Design review: a 68-residue minibinder against an L,D-transpeptidase catalytic domain

The target is the L,D-transpeptidase (L,D-TPase) catalytic domain-containing protein from Caldilineaceae, possibly one domain of a longer chain. Enzymes of this family cross-link peptidoglycan in bacterial cell walls. Every structure and every effect reported below was computed, drawn from a structure prediction model's view of the interface, and nothing was measured.

Target sequence: MEKPPLPFSAPLVGPLIKRAPMSDIEKRTTAFLPTDEFLARLTPIEMPDEDRWIRVDLSEQVTIVYENGKAIRGFVISSGLPRTPTVTGEFRIRMKVRSQTMSGGSGASYYYLPNVQWVQYFYGEYAFHGTYWHSDFGRPKSRGCINMTNADAKWLFDWAGPVWDGKTTWFRSTPDNPGTLVIVHE

The site is mostly strand, with loops at its edge. Three kinds of surface meet there: a basic part with Arg94 and Arg172; a hydrophobic and aromatic part with Met95, Val97, Tyr121 and Trp170; and a small, polar stretch running from Met102 through Ser103 and Gly104 to Gly105, with Tyr111 nearby.

Starting binder: QYTLDEWIDMMQDIQDYLLAGTPEGKRRAEELIDLAREAAKSPDSFNRTMGQLAVDAAKELKRILAAQ

Here is the predicted structure of the unmutated complex.
């Protein structure tokens, strides 16, 4: 089994994170079909009355999507580090962005990540998005967002509401095009 | 600085003002774009990232409108 390539990082480029070739990144996936046994091991939660919804289990580092009461797909993800935890609660996707630059910090903590793809904000700074700069899925690594492979982030972006027209670079949820429910728990 | 909902509303306002195509709309849009540019210099990661997104989205819309 081939491991996903790590983001290329070299001292000559300083704090900027090198990334793997685009074709390799776009093919990587952590998707799996959850078994009843796997689902039984998750922290029990009240099942929402929703046709489609997204479950994020921080303790297991997975995102599981449900359709008509059935878990139809899981993804191994990477959520926030203990010092920058991913928020727990019940939310809805509020805004989607096809691609954007994410940057922050200062001095030694400065980071600059161009072309972060398939971004879905559900509360404050917290979002699902594609990830080309690391492959540490299965354990916390982020500053709070839910990191997925680019392929998996795209699948979720396409599956979840608000529904994308295939053209706009960013768009919000509306009552006529609502965001999918997201439940984040330990 | 600004919450996610405030950013969404601000970005929607910029879009609506630019699409109106009036001198007042353009002026109003530039006022908001200036706020986004200042946020893009913020030490706060979320506001920096969202400010840059708003500026980039406005630039792309202007490009599309100029090509019509």
């Amino acid at each position: 089994m081939e491991k996903p390539p790590l983001p290329f990082s070299a001292p000559l480029v300083g704090p900027l994170i090198k990334r793997a070739p685009m074709s390799d990144i776009e093919k990587r996936t952590t998707a799996f079909l959850p078994t009843d046994e796997f689902l039984a091991r998750l922290t029990p939660i009240e099942m929402p009355d929703e046709d489609r919804w997204i479950r994020v289990d921080l303790s297991e580092q997975v995102t599981i999507v449900y359709e008509n009461g059935k878990a139809i797909r899981g993804f191994v993800i990477s959520s926030g580090l203990p010092r920058t935890p991913t928020v727990t609660g019940e939310f809805r996707i509020r805004m989607k962005v096809r691609s954007q630059t994410m940057s922050g910090g200062s001095g030694a903590s400065y980071y600059y990540l161009p072309n972060v793809q398939w971004v879905q904000y559900f509360y404050g700074e917290y979002a699902f998005h594609g990830t080309y700069w690391h492959s540490d899925f299965g354990r916390p690594k982020s500053r709070g967002c839910i990191n997925m492979t680019n392929a998996d982030a795209k699948w979720l972006f396409d599956w979840a509401g608000p529904v994308w027209d295939g053209k706009t670079t960013w768009f919000r949820s509306t009552p006529d095009n609502p965001g999918t429910l997201v439940i984040v728990h330990e | 600085q600004y919450t996610l909902d405030e950013w969404i509303d601000m970005m929607q306002d910029i879009q609506d003002y630019l699409l109106a195509g009036t001198p007042e709309g353009k002026r109003r849009a530039e006022e908001l774009i200036d706020l986004a540019r200042e946020a893009a210099k913020s030490p706060d990661s979320f506001n920096r990232t969202m400010g840059q997104l708003a500026v980039d989205a406005a630039k792309e819309l202007k490009r599309i409108l100029a090509a019509q």

Two of the binder's helices faced this site. On helix 1, Leu4 lay against the target's Arg94, Tyr121, Tyr123 and Gly124, Ile8 covered Arg94, Met95 and Arg172, and Met11 met Trp170. Asp5 and Asp9 formed salt bridges with Arg94 and Arg172. On helix 3, Ser45, Phe46, Arg48 and Thr49 lined the Ser103 to Glu125 side, while Met50 and Leu53 reached Met95, Val97, Gln100 and Tyr121. Each candidate below was built on the template, meaning the best design up to that point.

The first candidate carried p.Leu4Phe, p.Asp5His and p.Ile8Lys, all on helix 1. The binder with these changes was predicted to be a much weaker hit than the template, which was kept. Leu4 and Ile8 had supplied hydrophobic contact and Asp5 a salt bridge to the target's Arg94. The model could not place the altered binder reliably, so its new contacts are unknown. A likely factor is charge: the set removed an acid and added a lysine beside the target's arginines. The three changes were not separated.

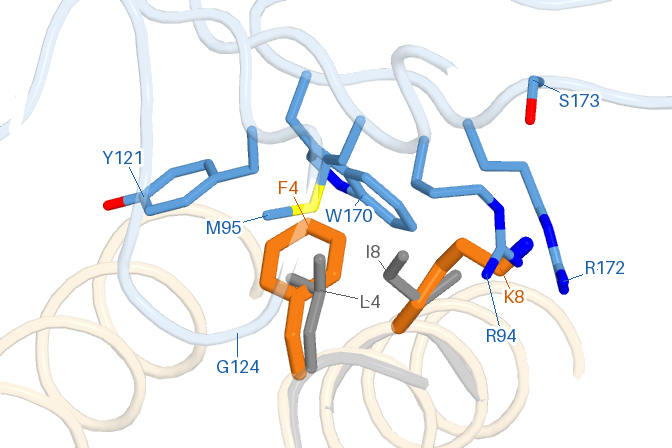
Close-up of p.Leu4Phe and p.Ile8Lys on the earlier design's pose, with the old side chains gray, the new ones orange and target residues including Arg94, Met95, Tyr121 and Arg172 blue. Throughout, dashed lines are the polar contacts of just the one model drawn; the text counts only contacts that most of the models share.

The next candidate was a single variant, p.Thr49Ser, on helix 3. Verdict: predicted to be stabilizing for binding, and it became the template. Thr49 had touched the target's Met102 and used its side chain to hydrogen-bond to the backbone of Ser103. Ser49 kept that hydrogen bond but gave up the Met102 contact. Elsewhere, the binder's Phe46 gained contact with Tyr121, and Arg48 lost its hydrogen bond to the backbone of Gly105. Serine is smaller and keeps the hydroxyl, which may suit this tight polar stretch, though the mix of gains and losses does not settle the matter.

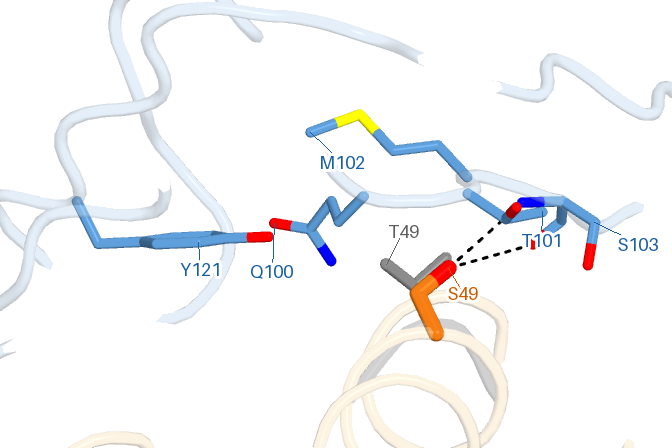
Close-up of p.Thr49Ser with the target's Gln100, Thr101, Met102, Ser103 and Tyr121.

Then came p.Ile33Val on helix 2 with p.Asn47Gln and p.Arg48Gln on helix 3. This variant was predicted to bind the target better, and it replaced the template. Positions 33 and 47 had no steady target contact before or after. Arg48 had touched only Ser103; Gln48 hydrogen-bonded to Ser103, met Gly104 as well, and bonded to the backbone of Gly105. The binder's Pro43 also gained a backbone-to-backbone hydrogen bond with Gly105, and Ser45 gained a hydrogen bond and contact with Tyr111. An uncharged polar side chain seems a reasonable match for this serine and glycine stretch, but the gain belongs to the three changes together.

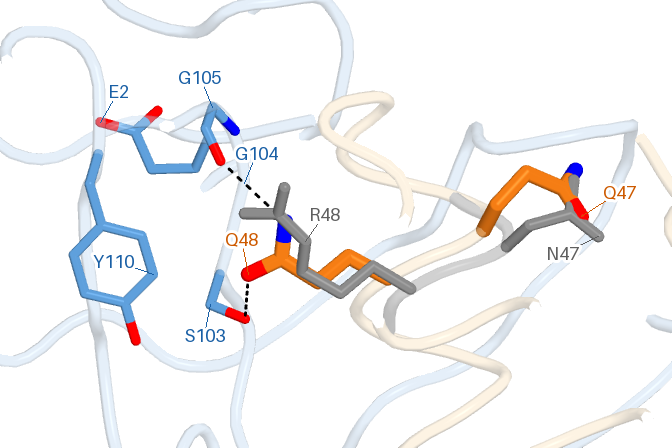
Close-up of p.Arg48Gln and p.Asn47Gln with target residues including Ser103, Gly104, Gly105 and Tyr110.

The following candidate combined p.Met11Arg on helix 1 with p.Phe46Ala and p.Leu53Val on helix 3. With these changes, binding to the target was predicted to get much worse, and the template stood. Met11 had covered the target's Met95 and Trp170, Phe46 had covered Tyr121, Gly124 and Glu125, and Leu53 had met Val97 and Gln100. The new arrangement could not be modelled dependably. All three changes cut hydrophobic bulk or replaced it with charge, which probably left this surface poorly covered. Their separate shares are unknown.

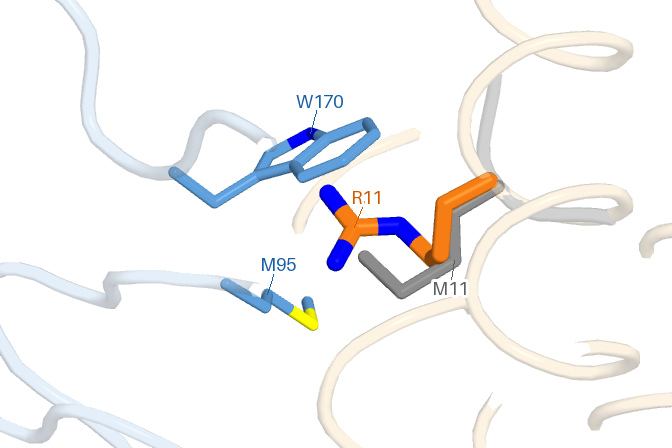
Close-up of p.Met11Arg on the earlier design's pose, with the target's Met95 and Trp170.

Next were p.Ile8Lys on helix 1 and p.Gln48Lys and p.Ser49Thr on helix 3. Relative to the template, these were predicted to make the interaction with the target much weaker, so they were dropped. Ile8 had rested against Arg94, Met95 and Arg172, Gln48 had bonded to Ser103 and Gly105, and Ser49 had bonded to the backbone of Ser103. No trustworthy placement came out for the variant. Lysine at position 8 would sit near two target arginines, so like charges are a plausible part of the problem, although the combination hides how much each change mattered.

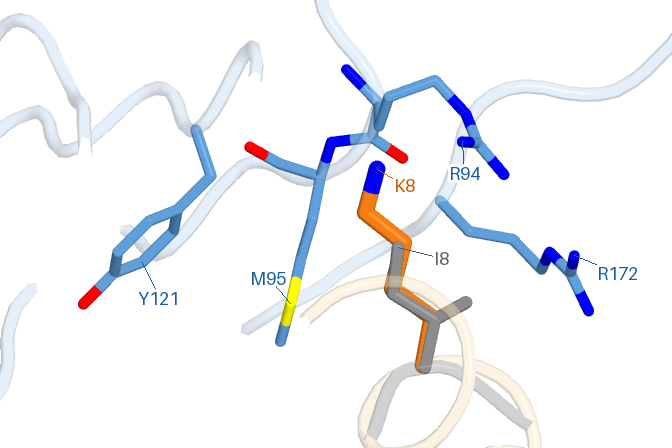
Close-up of p.Ile8Lys on the earlier design's pose, with the target's Arg94, Met95, Tyr121 and Arg172.

The candidate after that changed only p.Asp5Glu, on helix 1. It was predicted to be roughly neutral, and the template was retained. Asp5 had formed a salt bridge with the target's Arg94, and Glu5 formed one too. The neighboring Leu4 lost its contact with Arg94. The shared negative charge probably explains why so little changed.

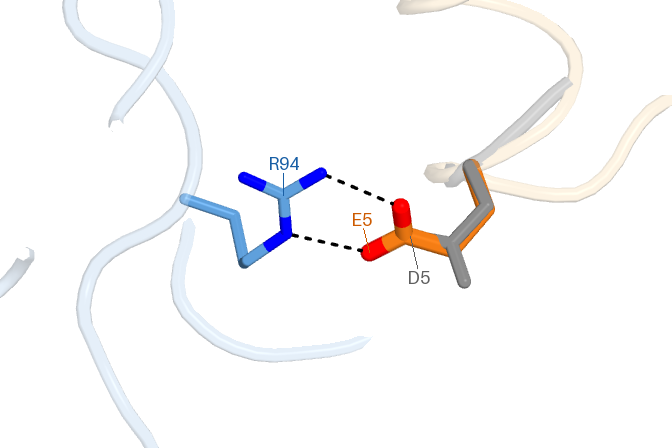
Close-up of p.Asp5Glu with the target's Arg94.

Another single change followed, p.Leu53Asn, on helix 3. The binder with Asn53 was predicted to be a much weaker hit than the template, which stayed in place. Leu53 had covered the target's Val97 and Gln100. Asn53 kept Gln100, reached Trp170 and hydrogen-bonded to the backbone of Thr101, but lost Val97. Around it, the binder's Met50 gained Trp170, while Met11 and Met50 both lost Met95. The added hydrogen bond apparently did not make up for the lost hydrophobic contact.

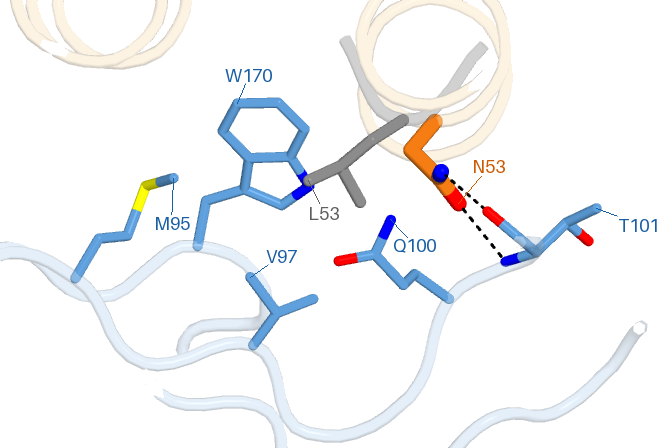
Close-up of p.Leu53Asn with the target's Met95, Val97, Gln100, Thr101 and Trp170.

Three leucines came next: p.Pro43Leu in the loop before helix 3, with p.Ser45Leu and p.Phe46Leu on the helix itself. Verdict: predicted to be strongly destabilizing for binding, with no change to the template. Pro43 had paired backbone to backbone with Gly105, Ser45 had hydrogen-bonded to Tyr111, and Phe46 had covered Tyr121, Gly124 and Glu125. The model gave no pose firm enough to show what replaced them. Leucine at 45 cannot make a side-chain hydrogen bond, which may have contributed; the other two changes may matter as much.

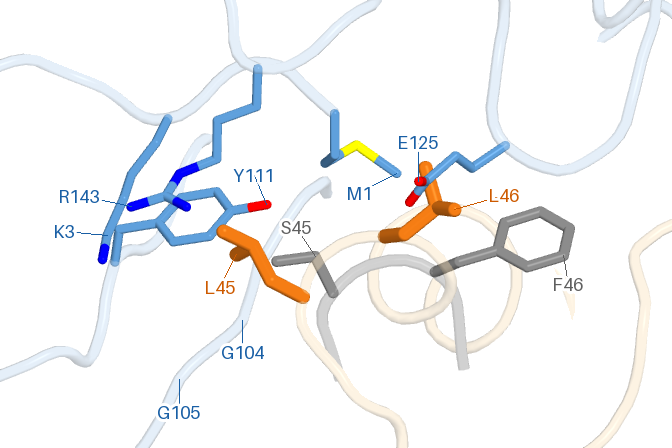
Close-up of p.Ser45Leu and p.Phe46Leu on the earlier design's pose, with target residues including Gly104, Gly105, Tyr111 and Glu125.

The next set was p.Ile8Trp on helix 1 with p.Gln48Asn and p.Met50Arg on helix 3. This variant was predicted to bind the target much worse, and the template remained. Ile8 and Met50 had both touched the target's Met95, with Met50 also on Tyr121, and Gln48 had served Ser103, Gly104 and Gly105. The altered interface could not be resolved. A charged arginine in place of Met50 is a poor match for Met95, a likely but unisolated cause.

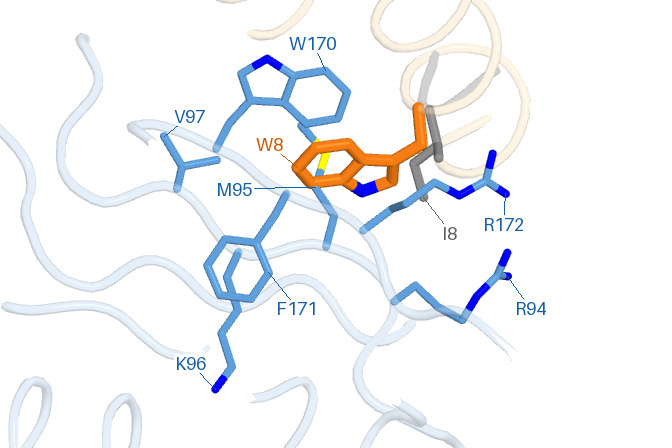
Close-up of p.Ile8Trp on the earlier design's pose, with target residues including Arg94, Met95, Trp170 and Arg172.

Three neighbors on helix 3 then changed at once: p.Gln48His, p.Ser49Phe and p.Met50Leu. Binding to the target was predicted to get much worse, and the template was not replaced. Here the pose was clear. His48 kept its hydrogen bond to Ser103 but lost Gly104 and Gly105. Phe49 touched Met102, Ser103 and Tyr111 but gave up the hydrogen bond to the backbone of Ser103. Leu50 kept Tyr121 and lost Met95. Pro43 lost its backbone bond to Gly105, Met11 lost Met95, Ser45 lost its packing against Tyr111, and the binder's Asp44 came near Glu125, a like charge. The lost polar contacts probably outweighed the new aromatic ones, though no single change can be blamed.

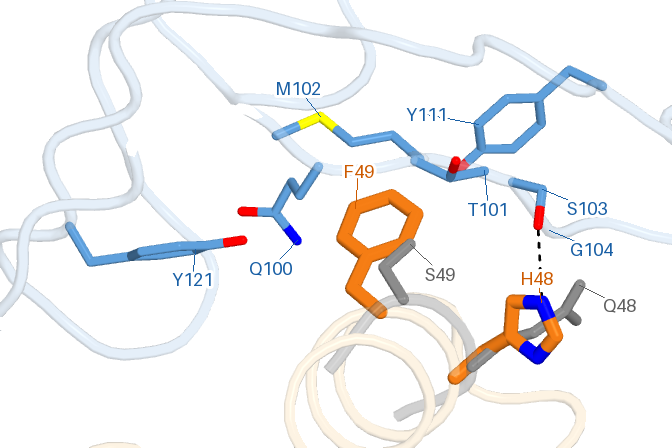
Close-up of p.Ser49Phe and p.Gln48His with target residues including Met102, Ser103, Gly104 and Tyr111.

The next candidate joined p.Leu4Val and p.Gln15Met on helix 1 to p.Ala57Val on helix 3. Relative to the template, it was predicted to make the interaction with the target much weaker, so the template held. Gln15 and Ala57 had only grazed Trp170, whereas Leu4 had touched Arg94, Tyr121, Tyr123 and Gly124. The model was unsure where the variant sat. Valine is smaller than leucine and may cover that patch less well, but the trio was never split.

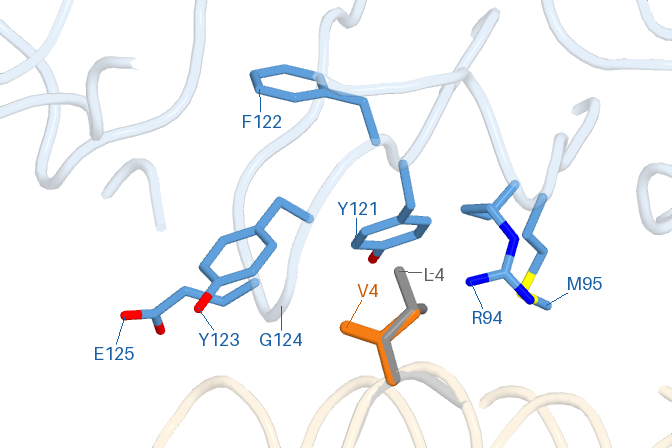
Close-up of p.Leu4Val on the earlier design's pose, with target residues including Arg94, Tyr121, Tyr123 and Gly124.

Position 5 returned alone as p.Asp5Gln. It was predicted to compromise binding severely, and the template carried on. Asp5 had held the salt bridge to the target's Arg94. Glutamine is close in size to glutamate but has no charge, so it cannot form one. The binder's placement became uncertain, and the missing charge is the likeliest reason.

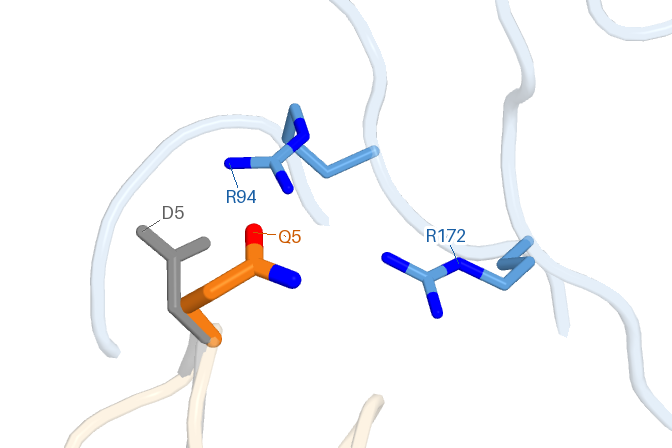
Close-up of p.Asp5Gln on the earlier design's pose, with the target's Arg94 and Arg172.

The next single change was p.Gln12Glu, on helix 1. The binder with Glu12 was predicted to be a hit comparable to the template, which was kept. Gln12 had lain against the target's Arg172; Glu12 did the same and added a salt bridge. The contacts do not show why that extra bridge brought no predicted gain, but Asp9 already paired with Arg172.

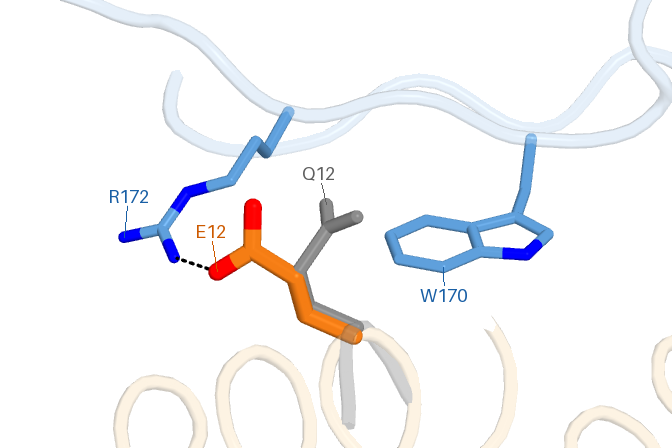
Close-up of p.Gln12Glu with the target's Trp170 and Arg172.

Then p.Asp5Gln came back with p.Met11Lys, both on helix 1, and p.Phe46Tyr on helix 3. Verdict: predicted to be strongly destabilizing for binding, leaving the template as it was. The old contacts were the Arg94 salt bridge, Met11 on Met95 and Trp170, and Phe46 on Tyr121, Gly124 and Glu125; the new ones could not be assigned. Since p.Asp5Gln alone had already been predicted to do great harm, this set says little about Lys11 or Tyr46.

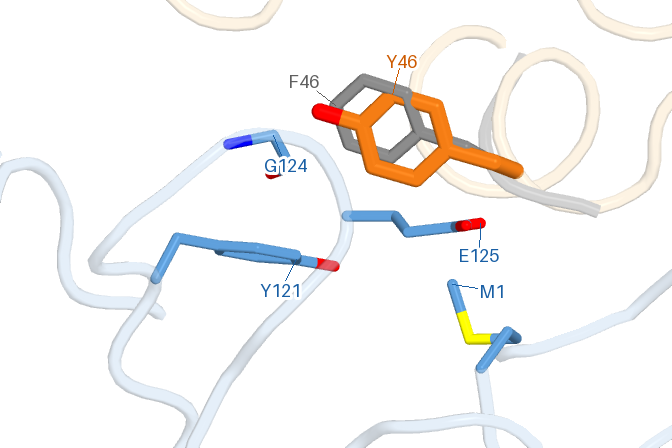
Close-up of p.Phe46Tyr on the earlier design's pose, with the target's Met1, Tyr121, Gly124 and Glu125.

The last candidate held p.Leu4Lys on helix 1, p.Pro43Gly in the loop and p.Phe46Lys on helix 3. This one was predicted to bind the target much worse, and the template stayed. Leu4 and Phe46 had both covered Tyr121 and Gly124, and Pro43 had met Gly105. Again no dependable pose emerged. Replacing two hydrophobic side chains with lysines probably stripped cover from Tyr121, though the glycine may also have played a part.

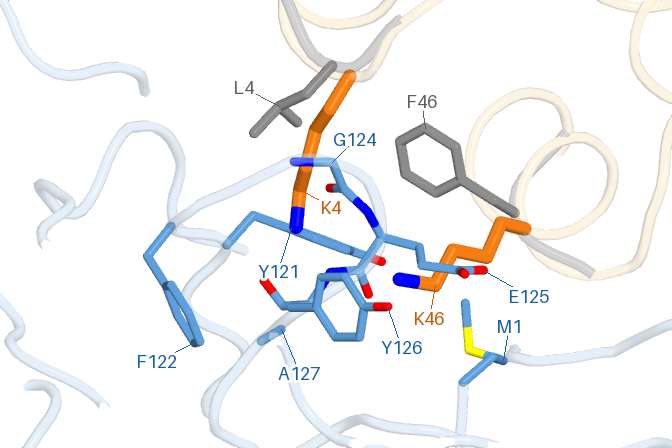
Close-up of p.Leu4Lys and p.Phe46Lys on the earlier design's pose, with target residues including Tyr121, Phe122, Gly124 and Glu125.

The best design was therefore the template carrying p.Ile33Val, p.Asn47Gln, p.Arg48Gln and p.Thr49Ser, predicted to be a far stronger binder than the start.

Final binder: QYTLDEWIDMMQDIQDYLLAGTPEGKRRAEELVDLAREAAKSPDSFQQSMGQLAVDAAKELKRILAAQ

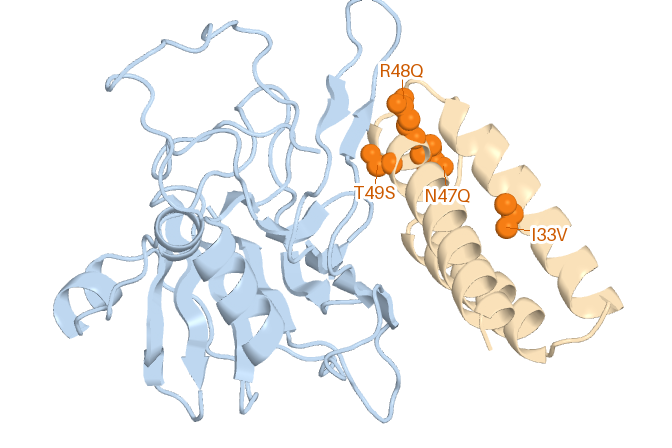
The whole final complex, with the target pale blue, the binder pale orange and the side chains that differ from the start shown as orange spheres.

What this target wants, as far as the predictions go, is a binder that meets each part of the site in kind. Toward Arg94 they favor an acid at position 5: aspartate and glutamate came out alike, and glutamine alone was far worse. Asp9 pairs with Arg172 but was never varied, and position 12 accepted either glutamine or glutamate. For the hydrophobic part, the predictions favor keeping Leu4, Ile8, Met11, Phe46, Met50 and Leu53. Only Leu53 was tested there by itself, against asparagine; the others changed in groups, so their individual weight is uncertain. Along Ser103 to Gly105, they favor small or uncharged polar side chains, with Ser49 preferred to threonine and Gln48 part of a winning set, next to Pro43 and Ser45. The things to avoid are losing the acid at position 5, putting a polar side chain at 53 and, with less certainty, placing lysine or arginine among the hydrophobic contacts or near the target's arginines.